# Nanobody mutations against archaeal ribonuclease VapC9

Target, ribonuclease VapC9: MKKILLDANFLLLPFESKLDLFGEIERIVGEPHSFFTTKSVKLELERFADLKNKKAVAAGCALSYLLPKIALIEDAGYADDSLFALAKKEKFIVCTNDAGLRSRLRAEKIPTIIMRNHKLALL

Starting nanobody, numbered sequentially along the chain: QVQLQESGGGLVQAGGSLRLSCTVSGRSLSDSTVGWFRQAAGKGREFVAAMVPRYDYTYHTDSVKGRFTISKDSAKNTMYLQMNSLKPEDTAVYYCAHGDEFDFGTDNEEYLNWGQGTQVTVSS

The predicted pose of the binder on its target:
């Protein structure tokens, strides 16, 4: 069972484009898997939802539609640090486009899913 | 061609309720963002509430939170605004507005098509 860990920006993708996030991840992973995110990512989305812009609406959609469909891991601190710490401790595939988090994950040889040219890719 | 038809406006006493309807033709609600704006006499058009029906997500301006509820009837391709605890300051022409599913927001410019408006008058 593969464990897929999603950052905040990945949870926004379905509402900023016509990306079938879960379907595309299923296609590139190709084996049984489960979706996860963290309490700190949820809090980040809640902060986005308090803004007065299109990102706020996208975050609201993610909170109401996507979050109920994925497992929530309790954590503390900043989202990127917590995602990295979890991925070091357990075998997660991390979904992120953040350059800093990607660099940290690569250094630890943790598999990563990115968005490139409107498609998802497993690194 | 997308067309919007509002109904349900009228005169009501302060504290009362009204239900506005917006029927969309030419496009499915599931492919849309639909919202309500209002314009009081001598004022600019301001955002009230909107819905992204595909994700069953609604959002409101602060002044109507807890009093106004947005809902849909997909079979009738219609969106509703239930307005409770109405106040004289809610008096305005209410406009239904439509955009595609990624044209959501709170600004007039986010919406492509507009109804002709329905008058809501709340007396003291």

All structures and binding outcomes here come from computational prediction rather than measurement.

## CDR2 and CDR3 along the target's helices

The Y57S/F104W mutant has far lower predicted affinity than the starting design. Originally, binder Tyr57 rests on target Val57, Gly60 and Cys61, and binder Phe104 on target Lys54, Val57 and Ala58. Serine gives up a broad ring and tryptophan needs more room, but without a reliable pose neither can be singled out.

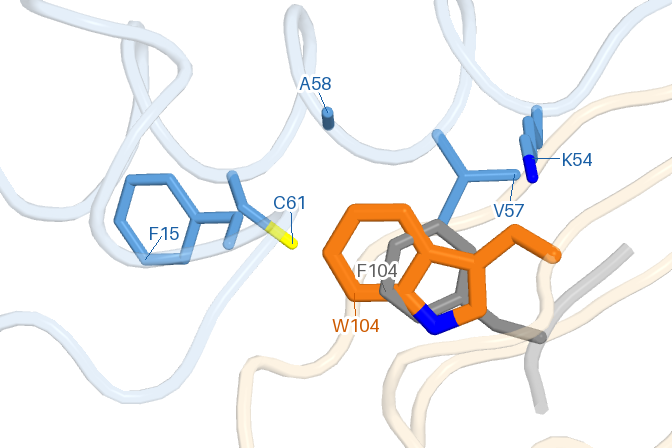
F104W near target Phe15, Lys54, Val57 and Ala58, with the old side chain gray, the new one orange and target residues blue. Each close-up shows one of several predicted models, with close polar atoms joined by dashes; only those that persist from model to model count as bonds in the text.

R54P/E110D is predicted to destabilize the complex severely, and its placement is uncertain. Binder Arg54 only grazes target Tyr65, while binder Glu110 lies against target Lys54 in a salt bridge. Proline could distort CDR2, or the shorter aspartate could alter the bridge.

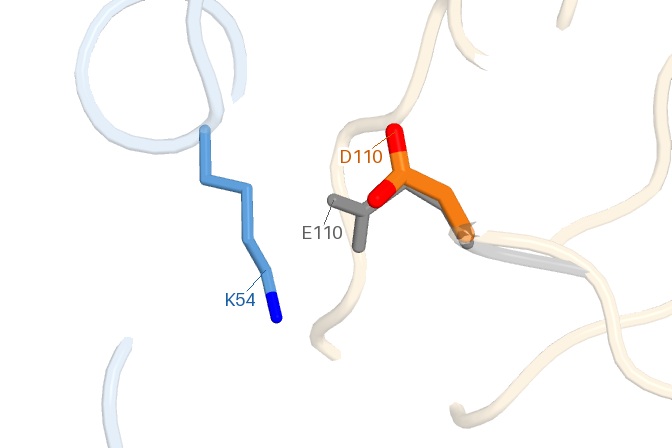
E110D beside target Lys54, overlaid on the earlier design's pose.

With Y55T/Y59F, predicted affinity is much lower. Binder Tyr55 covers target Phe15, Cys61 and Tyr65, and binder Tyr59 leans on target Val57. The mutations remove a ring and a hydroxyl respectively, and no dependable pose shows which loss matters.

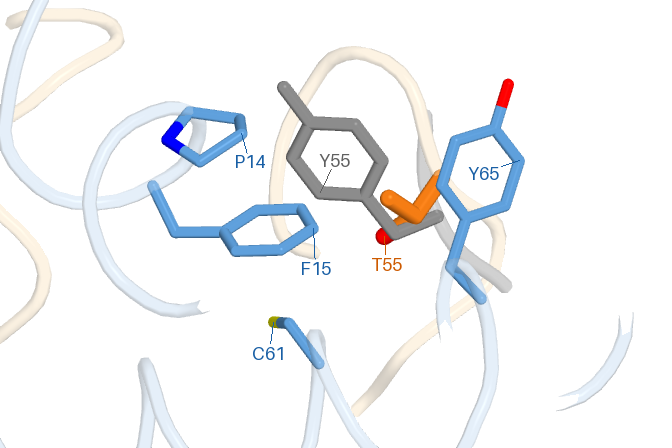
Y55T among target Pro14, Phe15, Cys61 and Tyr65.

Y57F/D103E lowers predicted affinity. Both mutations are conservative: binder Tyr57 loses its hydroxyl over target Val57, Gly60 and Cys61, and binder Asp103, at the fringe of target Lys54, grows by one carbon. The mutant's pose is too uncertain to explain the drop.

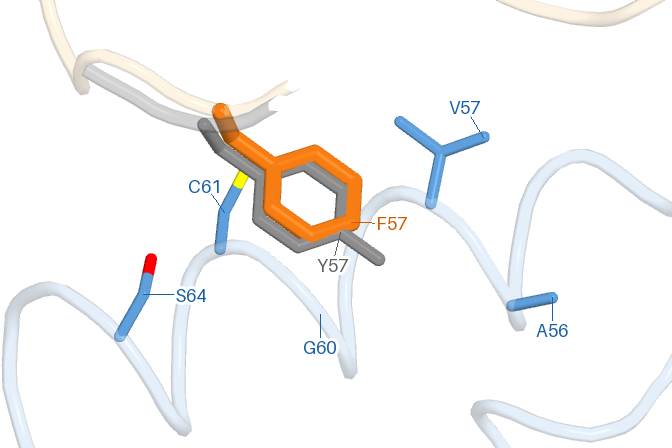
Y57F with target Val57, Gly60, Cys61 and Ser64.

Y59E is predicted to destabilize the complex strongly and yields no trustworthy pose. Binder Tyr59 shelters target Val57, and a charged glutamate is probably a poor substitute against that nonpolar side chain. The starting design is still the running best.

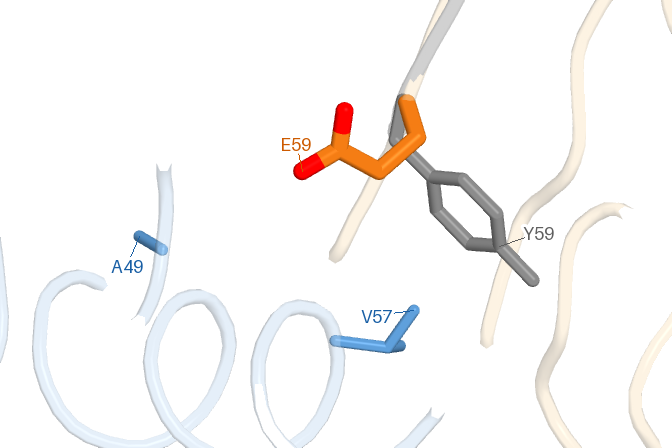
Y59E near target Ala49 and Val57, superimposed on the earlier design's pose.

## CDR3 and CDR2 around target Phe15

F104Y raises predicted affinity and becomes the running best. Binder Tyr104 keeps the phenylalanine's contacts with target Lys54, Val57 and Ala58, adds packing against target Phe15, and hydrogen-bonds to that residue's backbone. The new hydroxyl probably anchors the ring by finding a polar partner at the edge of a largely nonpolar site.

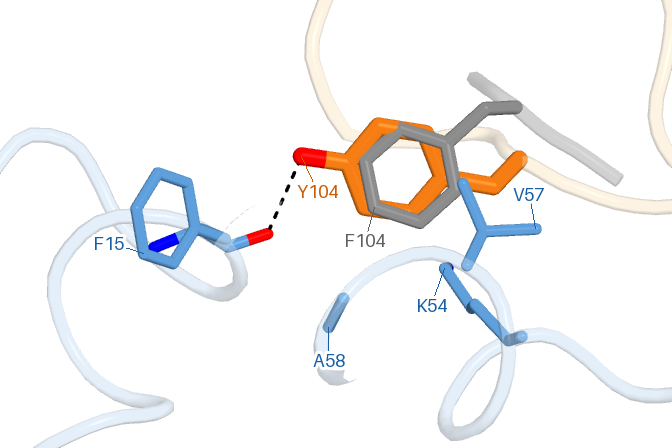
F104Y with target Phe15, Lys54, Val57 and Ala58.

On this background, F102L gives lower predicted affinity. Like the phenylalanine, binder Leu102 lies along target Phe15, Glu16, Ser17 and Lys18 and makes a backbone hydrogen bond with target Lys54. Binder Glu110 even gains packing on that lysine, so the contacts do not account for the decline.

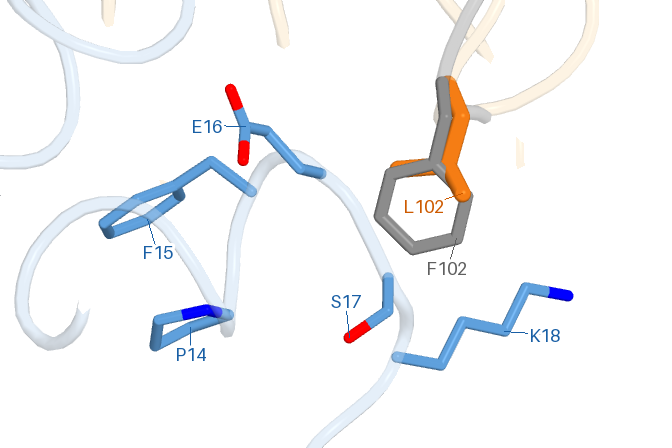
F102L alongside target Pro14, Phe15, Glu16, Ser17 and Lys18.

Y55L/D103A is predicted to destabilize the complex greatly, leaving its geometry unresolved. Leucine replaces the binder's ring over target Phe15, Cys61 and Tyr65. Alanine cannot make the salt bridge that binder Asp103 forms with target Lys54 in the running best. Either loss could contribute.

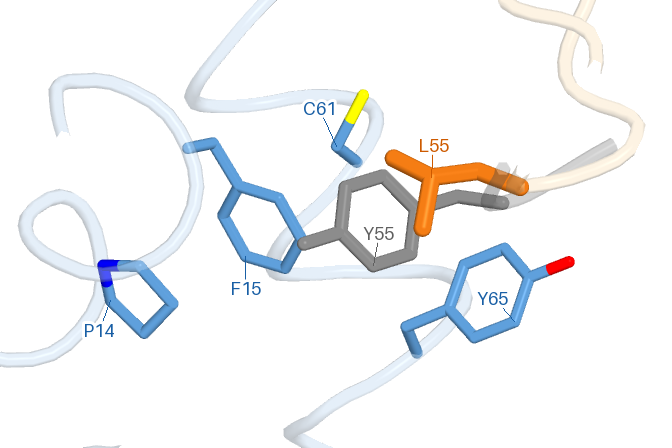
Y55L near target Pro14, Phe15, Cys61 and Tyr65.

Predicted affinity is far lower for Y55W/Y57W, which has no credible pose. The two binder tyrosines share target Cys61, with Tyr55 also on target Phe15 and Tyr65, and Tyr57 on target Val57 and Gly60. Enlarging both may crowd this surface.

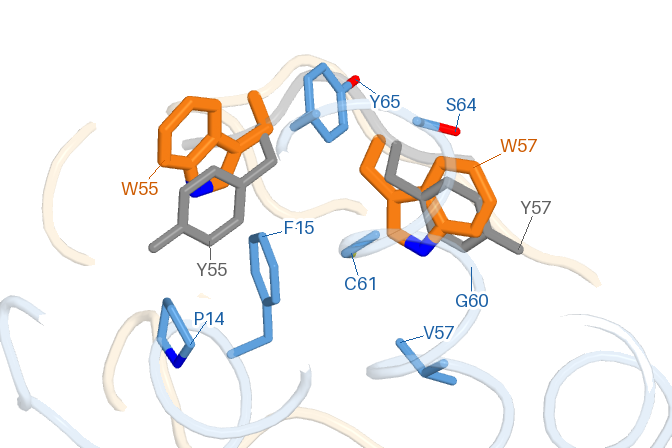
Y55W and Y57W with target Phe15, Val57, Gly60, Cys61 and Tyr65.

F102D/D103S sharply reduces predicted affinity, and the nanobody cannot be placed reliably. Aspartate replaces binder Phe102 along target Phe15 through Lys18, potentially bringing a like charge near target Glu16. Serine removes the charge that pairs binder Asp103 with target Lys54. The two effects cannot be separated.

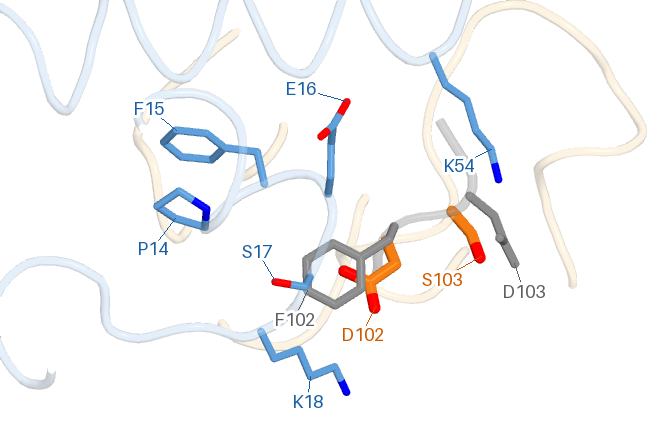
F102D and D103S near target Phe15, Glu16, Ser17, Lys18 and Lys54.

Y55V leaves predicted affinity about unchanged, and the running best keeps tyrosine. Binder Val55 holds target Cys61 and Tyr65 but no longer reaches Phe15. Elsewhere, binder Tyr104 loses target Ala58, while binder Arg54 gains a hydrogen bond to the backbone of target Pro14, which may compensate. A ring at binder position 55 thus appears dispensable, so its loss alone may not explain the threonine and leucine double mutants.

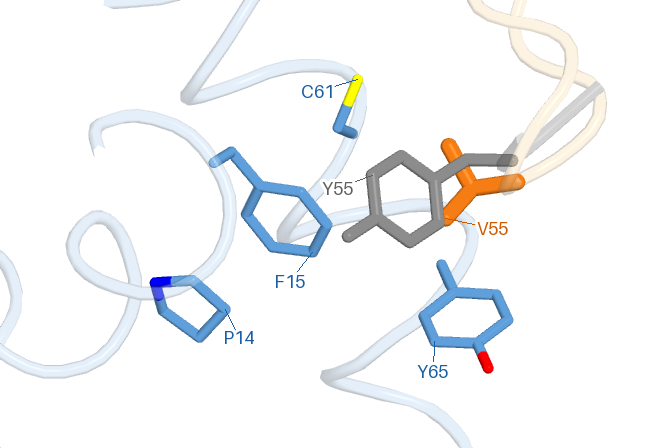
Y55V with target Pro14, Phe15, Cys61 and Tyr65.

## The rim near target Lys18 and the patch around Cys61

E101V is predicted to destabilize the complex badly. Binder Glu101 has no persistent contact with the target and the mutant has no reliable pose, so contacts offer no explanation. An indirect effect on the shape of CDR3 is possible.

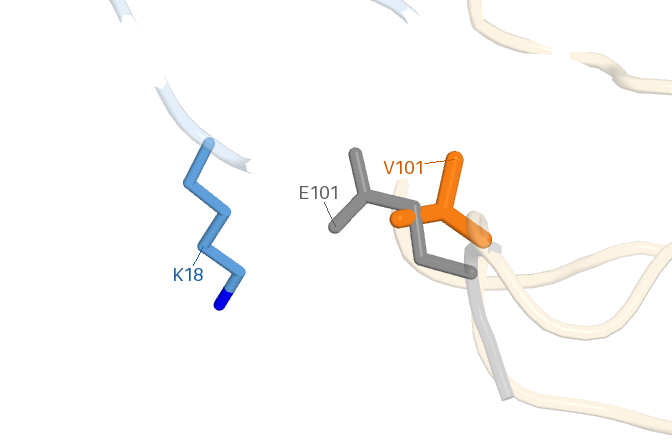
E101V in the vicinity of target Lys18.

For R54E, predicted affinity is lower. Neither arginine nor glutamate at binder position 54 touches the target consistently. The charge reversal might act at a distance or through the conformation of CDR2, but the cause is not visible.

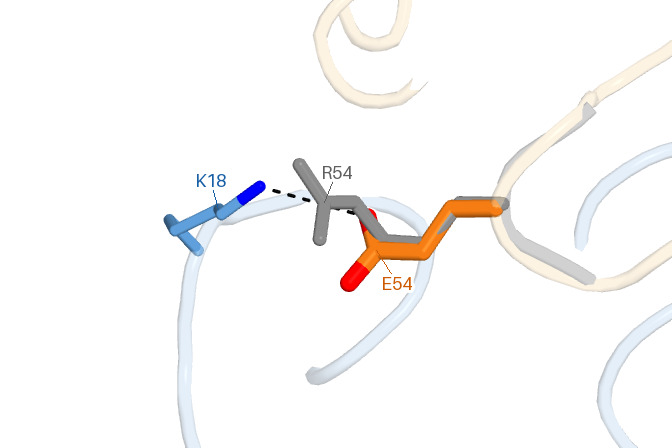
R54E shown with target Lys18.

Y55W/E101V is predicted to stabilize the complex, and both mutations join F104Y in the running best. Binder Trp55 covers target Phe15, Cys61 and Tyr65 as the tyrosine did, perhaps more fully. Binder Val101, like the glutamate, makes no lasting contact, and binder Val52 loses its packing on target Cys61. Since E101V alone is so unfavorable, its effect seems to depend on the tryptophan. Y55W is not tested alone, so the gain belongs to the pair.

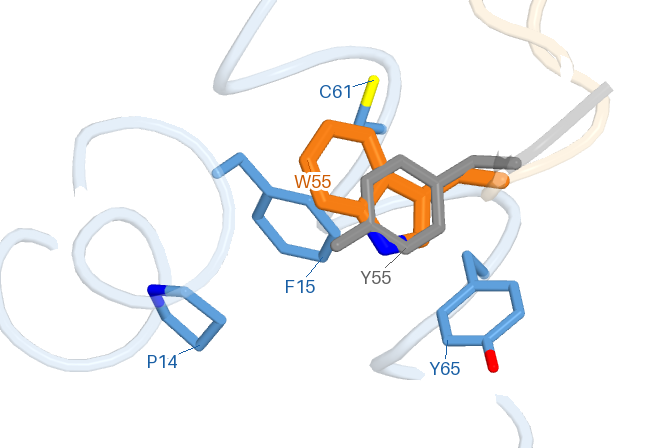
Y55W among target Pro14, Phe15, Cys61 and Tyr65.

Y57F makes little difference to predicted affinity and is not carried forward. Binder Phe57 sits on target Val57, Gly60 and Cys61 just as the tyrosine does. This suggests that the ring does the work, since glycine leaves an open spot on the helix that suits a flat side chain. It also hints that D103E caused the Y57F/D103E loss, although the background differs.

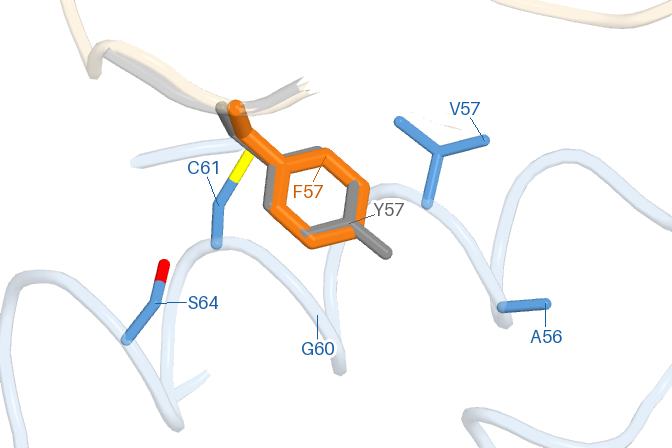
Y57F beside target Val57, Gly60, Cys61 and Ser64.

## CDR3 between target Lys18 and Lys54

Predicted affinity is higher with F102L/E110D, and this mutant takes over as the running best. Binder Leu102 stays on target Glu16, Ser17 and Lys18 but gives up the phenylalanine's contact with target Phe15 and its backbone hydrogen bond with Lys54. Binder Asp110 preserves the salt bridge to that lysine. Meanwhile, binder Trp55 gains target Pro14 and binder Val101 gains target Lys18, suggesting that the loops settle differently. Both mutations appear in earlier unfavorable mutants, so the benefit may require the pairing, the newer background or both.

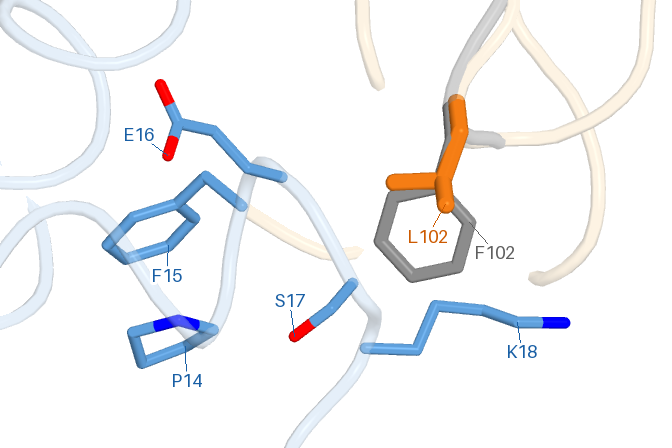
F102L with target Pro14, Phe15, Glu16, Ser17 and Lys18.

D103G/Y104F is predicted to destabilize the complex and is not kept. Binder position 103 now only brushes target Lys54, whether aspartate or glycine. Binder Phe104 retains packing on target Lys54 and Val57 and picks up Ala58. However, it loses the tyrosine's packing on target Phe15, the hydrogen bond to that residue's backbone, and a backbone hydrogen bond with target Lys54. Binder Leu102 regains target Phe15, apparently without making up the difference. The result fits the earlier gain from F104Y, though glycine may also loosen the loop.

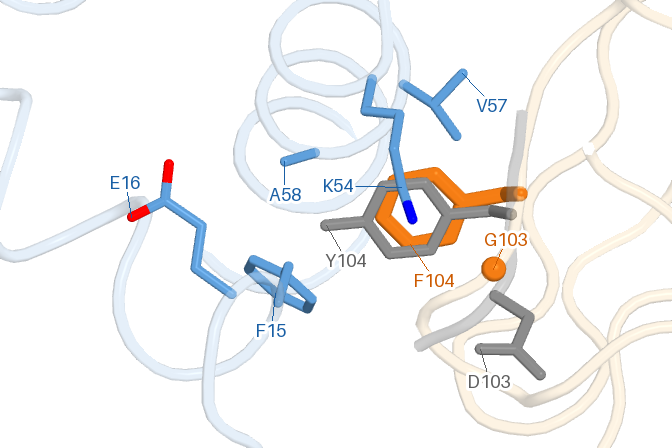
Y104F and D103G with target Phe15, Glu16, Lys54, Val57 and Ala58.

## What the predictions favor against VapC9

The best design overall carries Y55W/E101V/F102L/F104Y/E110D: QVQLQESGGGLVQAGGSLRLSCTVSGRSLSDSTVGWFRQAAGKGREFVAAMVPRWDYTYHTDSVKGRFTISKDSAKNTMYLQMNSLKPEDTAVYYCAHGDVLDYGTDNEDYLNWGQGTQVTVSS

Its predicted affinity is far higher than that of the starting nanobody, and its modelled interface is moderately confident.

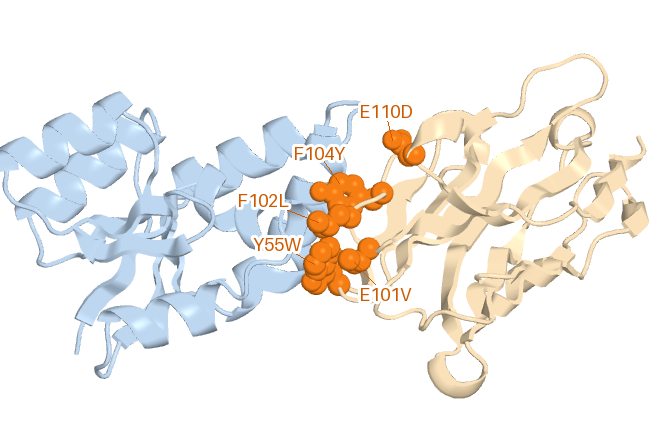
The whole final complex, with the target pale blue, the binder pale orange and side chains that differ from the start as orange spheres.

The predictions favor nonpolar cover over the target's helices. Tyrosine at binder position 104 has the clearest support, packing on target Phe15, Lys54 and Val57 while hydrogen-bonding to the Phe15 backbone. Binder position 57 suits tyrosine or phenylalanine over target Val57, Gly60 and Cys61, with binder Tyr59 also covering that valine. Binder position 55 takes a hydrophobic side chain against target Cys61 and Tyr65. Valine is tolerated there, while tryptophan, favored together with binder Val101, also reaches target Pro14 and Phe15.

Around this core, the preferred design pairs acids with lysines: binder Asp110 with target Lys54, and framework Asp62 with target Lys52, a pairing no mutant tests. Binder Leu102 lies along target Glu16 through Lys18, and binder Val101 meets that same lysine.

The predictions argue against glutamate at binder positions 54 and 59, and against E101V or F102L added alone to the F104Y design. Every mutant that replaces binder Asp103, or puts serine or tryptophan at binder position 57, also fares worse, though always alongside a second mutation. Combinations deserve their own evaluation, because a mutation that lowers predicted affinity alone can belong to a pair that raises it.